# Mutating a nanobody against a DUF3887 domain

The site on this DUF3887 domain-containing protein posed a mixed chemical problem. Exposed aromatic and aliphatic side chains lay among acidic and polar ones, across β-strands, loops and a neighbouring helix. A binder had to cover the greasy parts while offering partners to any charged groups it took out of water.

Target sequence: MSFSTVDFKVFEKKLASAVDSAGSLDEIEAWLRAQQGVKSVQLTDYLMKSNPPQREFIVEFKMQNGSTVKKIVNIFDLGNRQFEFHELRDE

Starting nanobody (VHH): EVQLVESGGGLVQTGDSLRLSCAASGSDIADYSMAWFRQAPGKQRELVARVPPSGKAGYADFAKVRFTISRDTAKQTVYLQMSSLRPEDTAVYYCAVFADGRLYWGQGTQVTVSS

The predicted pose of the binder on its target:
Amino acid sequence: MSFSTVDFKVFEKKLASAVDSAGSLDEIEAWLRAQQGVKSVQLTDYLMKSNPPQREFIVEFKMQNGSTVKKIVNIFDLGNRQFEFHELRDE
Amino acid sequence: EVQLVESGGGLVQTGDSLRLSCAASGSDIADYSMAWFRQAPGKQRELVARVPPSGKAGYADFAKVRFTISRDTAKQTVYLQMSSLRPEDTAVYYCAVFADGRLYWGQGTQVTVSS
Repeated sequence: MSFSTVDFKVFEKKLASAVDSAGSLDEIEAWLRAQQGVKSVQLTDYLMKSNPPQREFIVEFKMQNGSTVKKIVNIFDLGNRQFEFHELRDE
Repeated sequence: EVQLVESGGGLVQTGDSLRLSCAASGSDIADYSMAWFRQAPGKQRELVARVPPSGKAGYADFAKVRFTISRDTAKQTVYLQMSSLRPEDTAVYYCAVFADGRLYWGQGTQVTVSS
């Protein structure tokens, strides 16, 4: 059993650090898939035309009570293989 | 709220060096990614350089050889050292910070490189 509400705040900090070090969206996706309690990861085709633009992952989490939760991860794409974490939000 | 003030821009000649500074207030920049972007007239704002708290500095291809980003956390200041400047480097240069899921911009400093 992997996630409680408090665990998402800890996960966010780890995710932000991983995104800081990533050199591609594939690396971010691989990091997400490797985390305990993550059931699935999907990079969507959606490109949010903010400045800088954003990409998004749909991530499913296994909760301690046995249920699953979907959340959205938004990532700034800065160009030149540079990324910054923006948010983890409810679907 | 983080506030950023850029300085050090100006008119220089091709081949000159110039150091831009970005003074930050309202939060400790040691914990955040800092970046420089630039925007030339009629063009989109583009990344120049970035320094995350936990990683190595990253550069746009045009900047890799000629520009260096650094930070001085004691002074709460981020620098962009630019060398071998060319007319195509003419732009407004913006400091940015990524703090707590938000992006904050400075007002920009103009750099103009004459031939």

All structures and outcomes here came from a structural model and remain predictions, untested by experiment. Numbering runs sequentially along each chain, with no antibody scheme applied.

In the starting model, binder R50 in CDR2 formed salt bridges with target D20 and E84, and hydrogen-bonded to target Q82 and the backbones of D20 and F83. Binder S33 in CDR1 also bonded to target E84. From CDR3, F98 lay against target F76, L78 and E84, L103 covered target P52 and F76, and the G101 backbone bonded to target H86. In the framework, L47 rested on target L78 and Q82, and the D61 backbone bonded to target N80.

Each round mutated the reference, meaning the best design so far, and was compared with it. All mutations were in the binder.

## Round 1: F98L and L103T

Together, F98L and L103T were predicted to diminish binding sharply. The variant could not be placed reliably on the target. Both CDR3 side chains had covered target F76, so shrinking them together may have left too little nonpolar contact there.

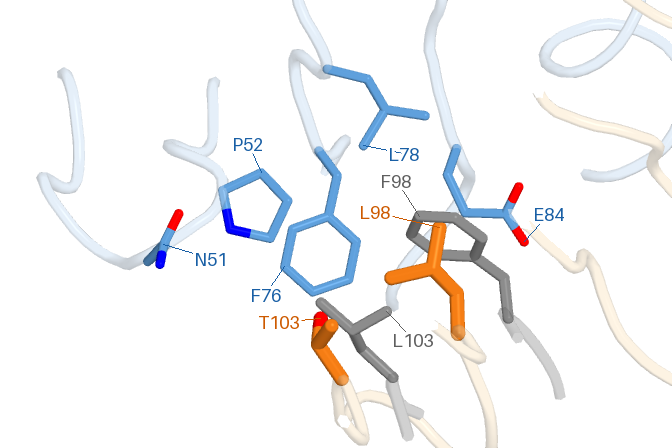
F98L and L103T near target P52, F76, L78 and E84, with old side chains gray, new ones orange and target residues blue. Throughout, dashed lines are the polar contacts of just the one model drawn; a bond that most other predictions lack is treated as absent in the text.

## Round 2: K56R and D100R

The variant carrying K56R in CDR2 and D100R in CDR3 ranked worse. Neither position held a stable contact with the target before or after. The added positive charge found no partner, and the contacts did not explain the decline.

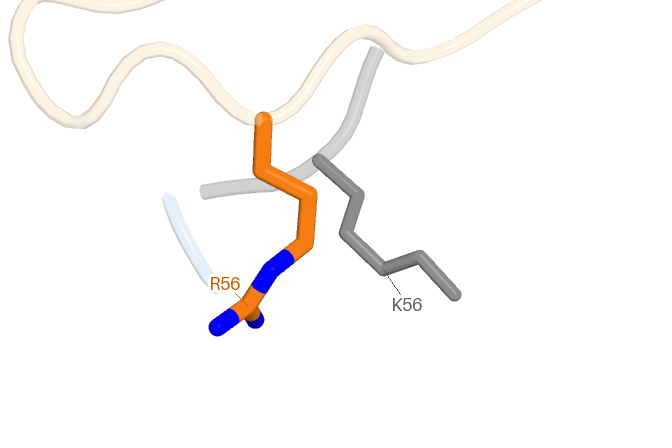
K56R, with no target residue close enough to be drawn.

## Round 3: F98M and G101R

Predicted binding was greatly reduced by F98M with G101R. Methionine still reached target F76 and E84 but lost L78. Arginine preserved the backbone bond to target H86 and added a salt bridge to E87, while binder A60 met target N80. These gains apparently could not offset losing the flat ring, the flexible glycine or both.

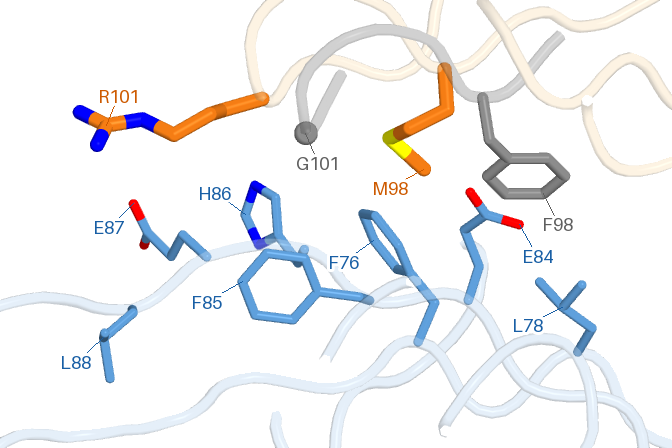
F98M and G101R with target F76, L78, E84, H86 and E87.

## Round 4: K56R, G58L and A99G

K56R, G58L and A99G together were predicted to boost binding, and this design became the reference. Positions 56 and 99 stayed clear of the target, and the new CDR2 leucine only grazed target D20 and Q82. Elsewhere, framework F37 replaced binder L103 against target P52, and binder R50 settled onto target L78. A small shift in seating may have helped, but no mutation could be credited individually.

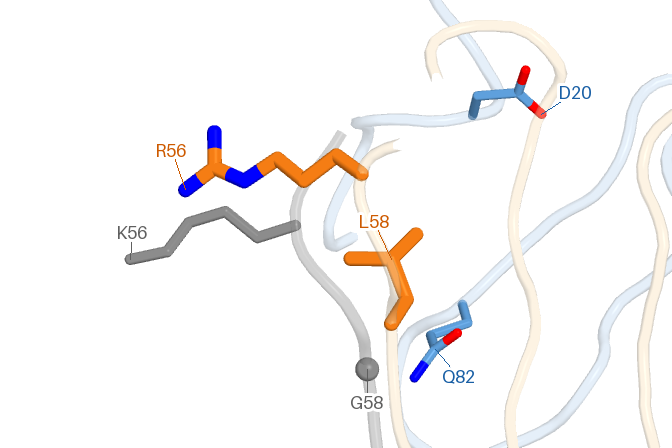
G58L and K56R beside target D20 and Q82.

## Round 5: S33N, Y59F and F98Y

Combining S33N, Y59F and F98Y ranked far worse, and no dependable complex emerged. Binder S33 had bonded to target E84, and Y59 to target Q82 through its backbone, a bond phenylalanine could in principle keep. Crowding near E84, or a new hydroxyl beside target F76 and L78, were plausible causes.

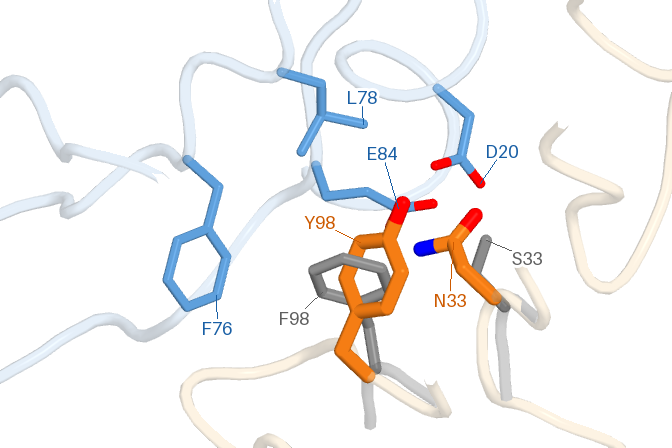
F98Y and S33N laid onto the reference pose, near target D20, F76, L78 and E84.

## Round 6: R50I, L58N and G101A

R50I, L58N and G101A were expected to reduce affinity severely. The binding position became uncertain. Isoleucine could replace neither arginine's salt bridges to target D20 and E84 nor its hydrogen bonds. That seemed the likeliest cause, although the changes at the lightly engaged L58 and at G101, beside target H86, may have contributed.

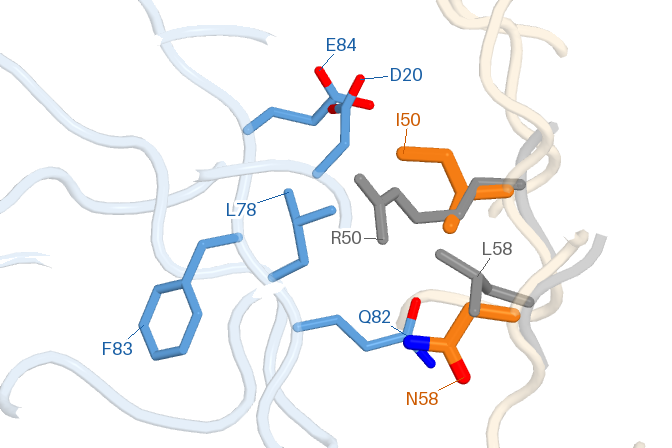
R50I and L58N laid onto the reference pose, with target D20, L78, Q82 and E84.

## Round 7: R50K, L58I and G101V

With R50K, L58I and G101V, predicted binding fell steeply. Again the model found no convincing arrangement. Lysine retained the charge suited to target D20 and E84 but lacked arginine's broad, hydrogen-bonding guanidinium group. Branched valine may also have strained the backbone that bonded to target H86.

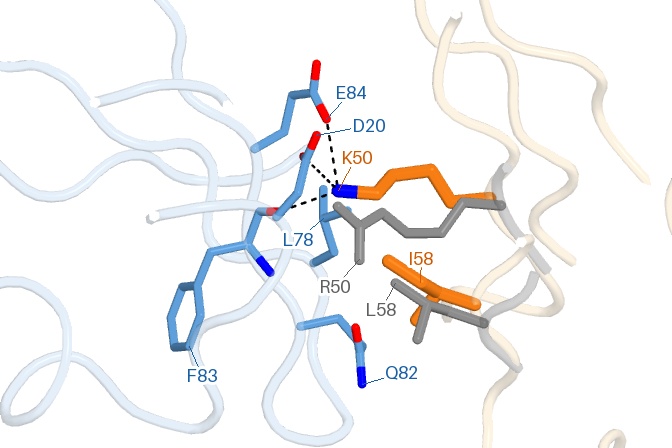
R50K and L58I with target D20, L78, Q82, F83 and E84.

## Round 8: I29V and P52V

The pairing of I29V and P52V ranked better and became the reference. Position 29 in CDR1 had no lasting target contact with either residue. In CDR2, valine lay against target D20 as proline had, while binder R50 lost its bond to the D20 backbone. The contacts offered no clear reason for the gain, though replacing proline might have relaxed the loop.

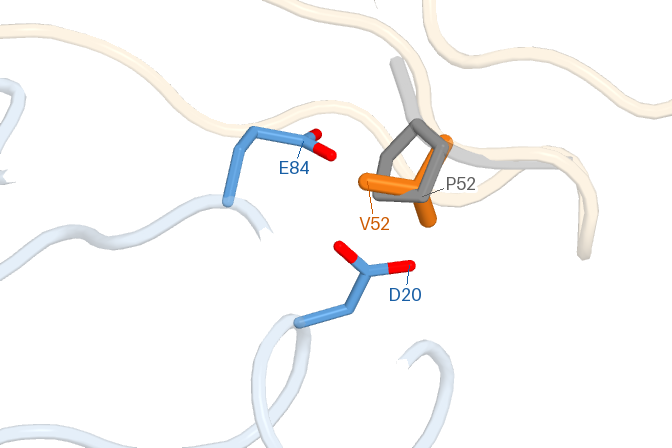
P52V beside target D20 and E84.

## Round 9: F98T and G101M

F98T plus G101M was predicted to diminish binding greatly. Threonine touched and hydrogen-bonded to target E84 but no longer covered F76 or L78. Methionine kept the backbone bond to target H86. Binder F37 also left target P52, and binder R50 no longer lay against target E84. The new polar bond appeared a poor exchange for the nonpolar coverage.

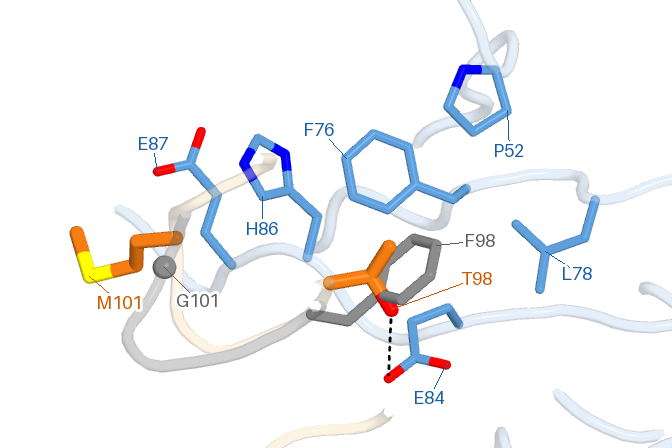
F98T and G101M with target F76, L78, E84 and H86.

## Round 10: D100R

On its own, D100R was expected to enhance affinity, and it was carried into the reference. Aspartate had made no stable contact, whereas arginine lay against target E12 on the helix and F85 on a strand. Binder R50 also regained its bond to the target D20 backbone. Length and positive charge plausibly suited this spot, although no salt bridge was modelled.

The same mutation had found no partner in round 2. Its value therefore seemed to depend on the intervening changes, perhaps including the neighbouring glycine at 99.

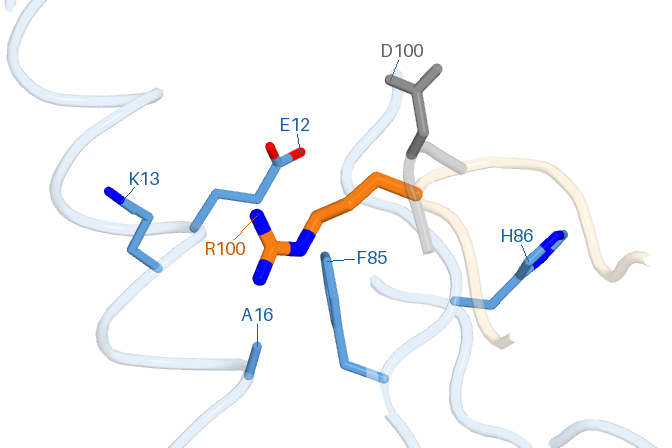
D100R with target E12, K13, A16, F85 and H86.

## Round 11: G99Q

The single mutation G99Q ranked far worse. Glycine had only brushed target H86, and glutamine made no lasting contact. Binder F37 yielded target P52 to binder L103, binder L47 left target L78, and binder R50 lost its bond to the target D20 backbone. Such scattered effects suggested that a small residue here helped shape CDR3 and seat the whole nanobody.

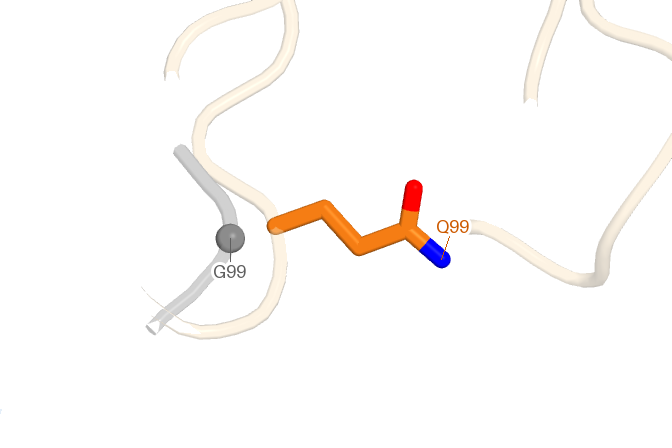
G99Q, with no target residue near enough to be drawn.

## Round 12: R50H, V52D and R102G

Predicted binding was much reduced by R50H, V52D and R102G. The variant had no well-defined placement. Histidine, shorter and mostly neutral, was unlikely to bridge target D20 and E84, and the new aspartate put a like charge near D20. Binder R102 had made only glancing contact with target H86.

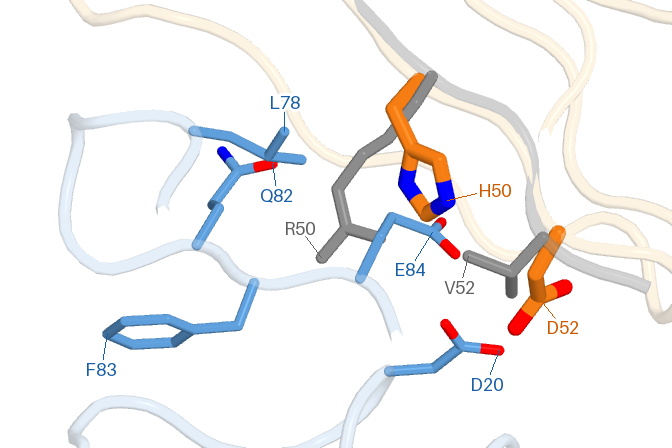
R50H and V52D laid onto the reference pose, with target D20, Q82, F83 and E84.

## Round 13: L58G and F98L

L58G with F98L was expected to reduce affinity. Binder L58 had by now settled against target Q82, which glycine scarcely reached. Leucine at 98 kept target L78 and E84 but lost F76. Binder R100 slipped off target F85, while binder R56 gained a bond to the target D20 backbone. The decline was milder than with other replacements at 98, perhaps because leucine preserved some nonpolar fit, though the accompanying mutations differed.

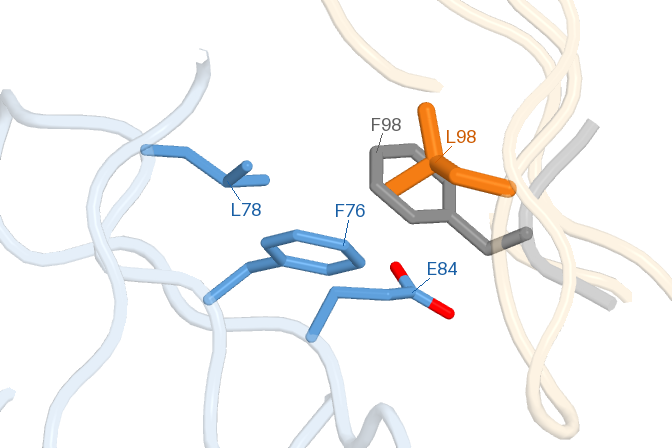
F98L against target F76, L78 and E84.

## Round 14: S33N, R56H and F98S

A design bearing S33N, R56H and F98S ranked far worse. Both N33 and S98 hydrogen-bonded to target E84, but serine left target F76 and L78 uncovered, and binder R50 lost its salt bridge to E84. Histidine gave up a faint contact with target S21. Binder L58 and R100 left target Q82 and F85 respectively, although binder A60 reached target N80. Neutral bonds to E84 apparently could not make up for these losses.

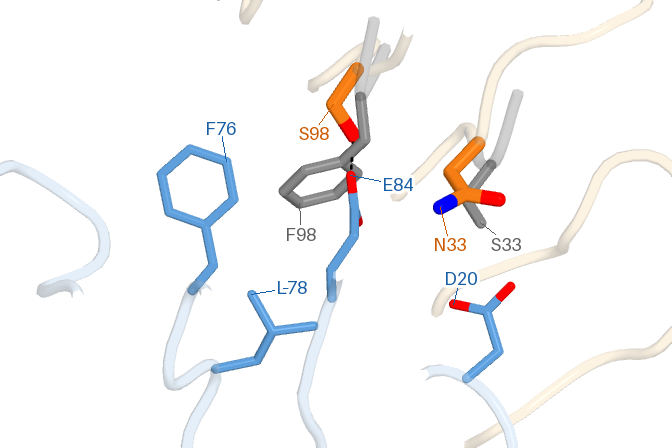
F98S and S33N with target D20, F76, L78 and E84.

## Round 15: L103R

L103R alone was predicted to diminish binding heavily. Arginine still touched target F76 and added a hydrogen bond to target S50, while binder W105 engaged target N51 and binder F98 reached target P52. However, binder F37, L58 and R100 lost their respective contacts with target P52, Q82 and F85. The long, charged side chain may have tilted the nanobody toward the target loop at the expense of its other contacts.

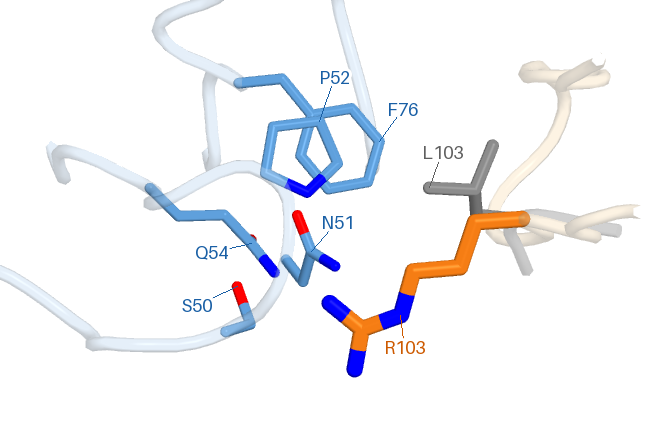
L103R with target S50, N51, P52, Q54 and F76.

## Round 16: R50K and Y59S

R50K together with Y59S ranked worse. Lysine kept the salt bridges to target D20 and E84, the contact with L78 and the bond to the F83 backbone. It lost the bonds to target Q82 and the D20 backbone, the latter taken up by binder R56. Serine preserved the backbone bond from position 59 to target Q82. Lysine thus seemed a partial substitute, suggesting that the other mutations had contributed to the steeper fall in round 7.

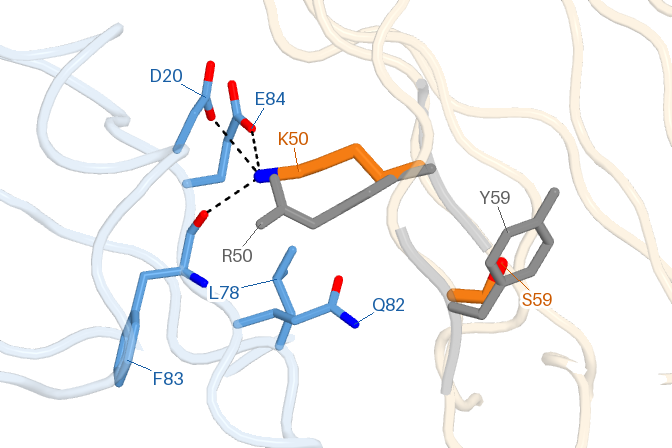
R50K and Y59S with target D20, L78, Q82, F83 and E84.

## Round 17: R50W and R56D

R50W and R56D were expected to reduce affinity drastically. No trustworthy pose was obtained. Tryptophan put a bulky, neutral ring where arginine had paired with target D20 and E84. Aspartate, at a position that had skimmed target S21, stripped still more positive charge from the CDR2 surface facing these acids.

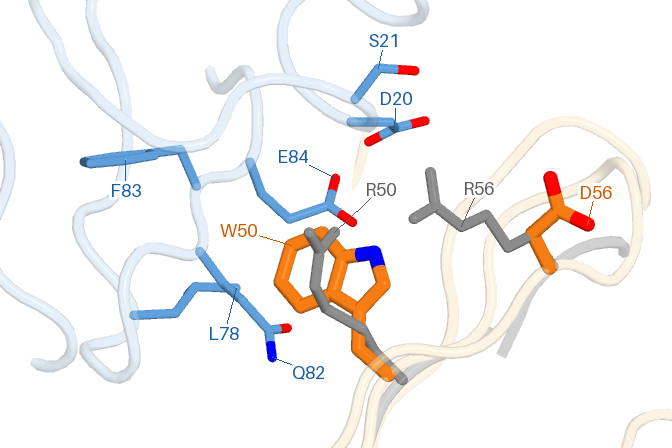
R50W and R56D laid onto the reference pose, with target D20, S21, Q82 and E84.

## Round 18: P53A and F98Y

P53A combined with F98Y left predicted binding greatly reduced. Alanine lost proline's light touch on target D20, and tyrosine retained target E84 but neither F76 nor L78. Binder F37, L58 and R100 also lost contacts, while binder A60 met target N80. The hydroxyl may have displaced the ring from the nonpolar patch, though a looser CDR2 could have shared the blame.

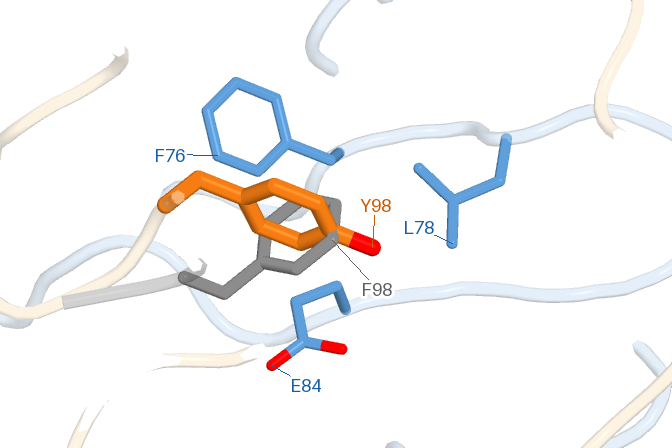
F98Y with target F76, L78 and E84.

## Round 19: R50Q, Y59F and G101D

The set R50Q, Y59F and G101D ranked far worse, with no reliable placement on the target. Glutamine could donate hydrogen bonds but could not balance the charges of target D20 and E84. Aspartate added another acid at a position that had paired backbone to backbone with target H86. Y59F removed only a hydroxyl and seemed the least likely cause.

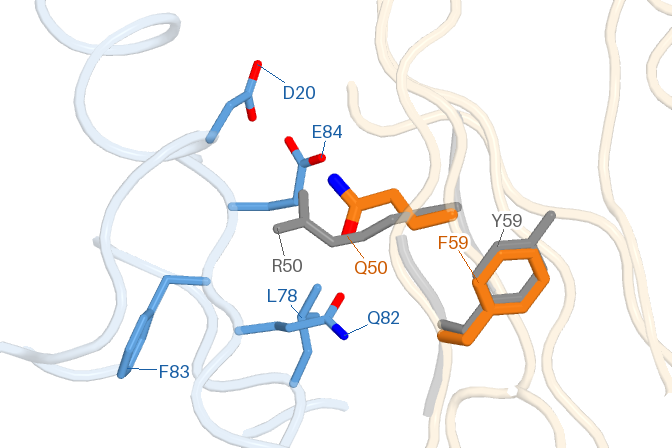
R50Q and Y59F laid onto the reference pose, with target D20, L78, Q82, F83 and E84.

## The resulting design

The best design was the reference from round 10, carrying I29V, P52V, K56R, G58L, A99G and D100R. It ranked far better than the start, and its interface was modelled with confidence.

Final sequence: EVQLVESGGGLVQTGDSLRLSCAASGSDVADYSMAWFRQAPGKQRELVARVVPSGRALYADFAKVRFTISRDTAKQTVYLQMSSLRPEDTAVYYCAVFGRGRLYWGQGTQVTVSS

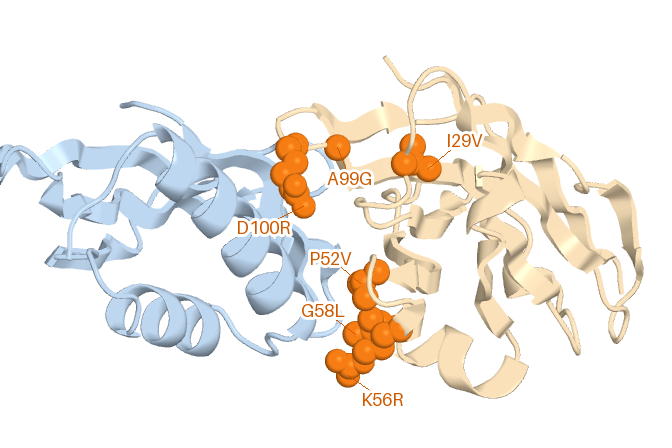
The whole final complex, with the target pale blue, the binder pale orange and side chains that differ from the start as orange spheres.

## What this target wants

The predictions favored a positive residue facing target D20 and E84, preferably arginine at binder position 50, with S33 alongside. Beside it, they favored phenylalanine at binder position 98 across target F76 and L78, supported by leucine at 103. Every replacement at 50 or 98 ranked worse, although each came with other mutations.

Around this core, the favored design had binder F37 on target P52, binder L47 and L58 against target Q82, and backbone bonds from binder Y59 and D61 to target Q82 and N80. In CDR3, the predictions favored glycine at 99 and arginine at 100, reaching target E12 and F85, though that arginine helped only in the later background. Glycine also looked safest at 101, pairing with the target H86 backbone, but was never tested by a lone mutation.

The modelled results argued against removing the charge at binder position 50, shrinking or adding polarity to 98, placing a long side chain at 99, or putting arginine at 103. New hydrogen bonds and salt bridges did not rescue variants that gave up existing nonpolar contacts.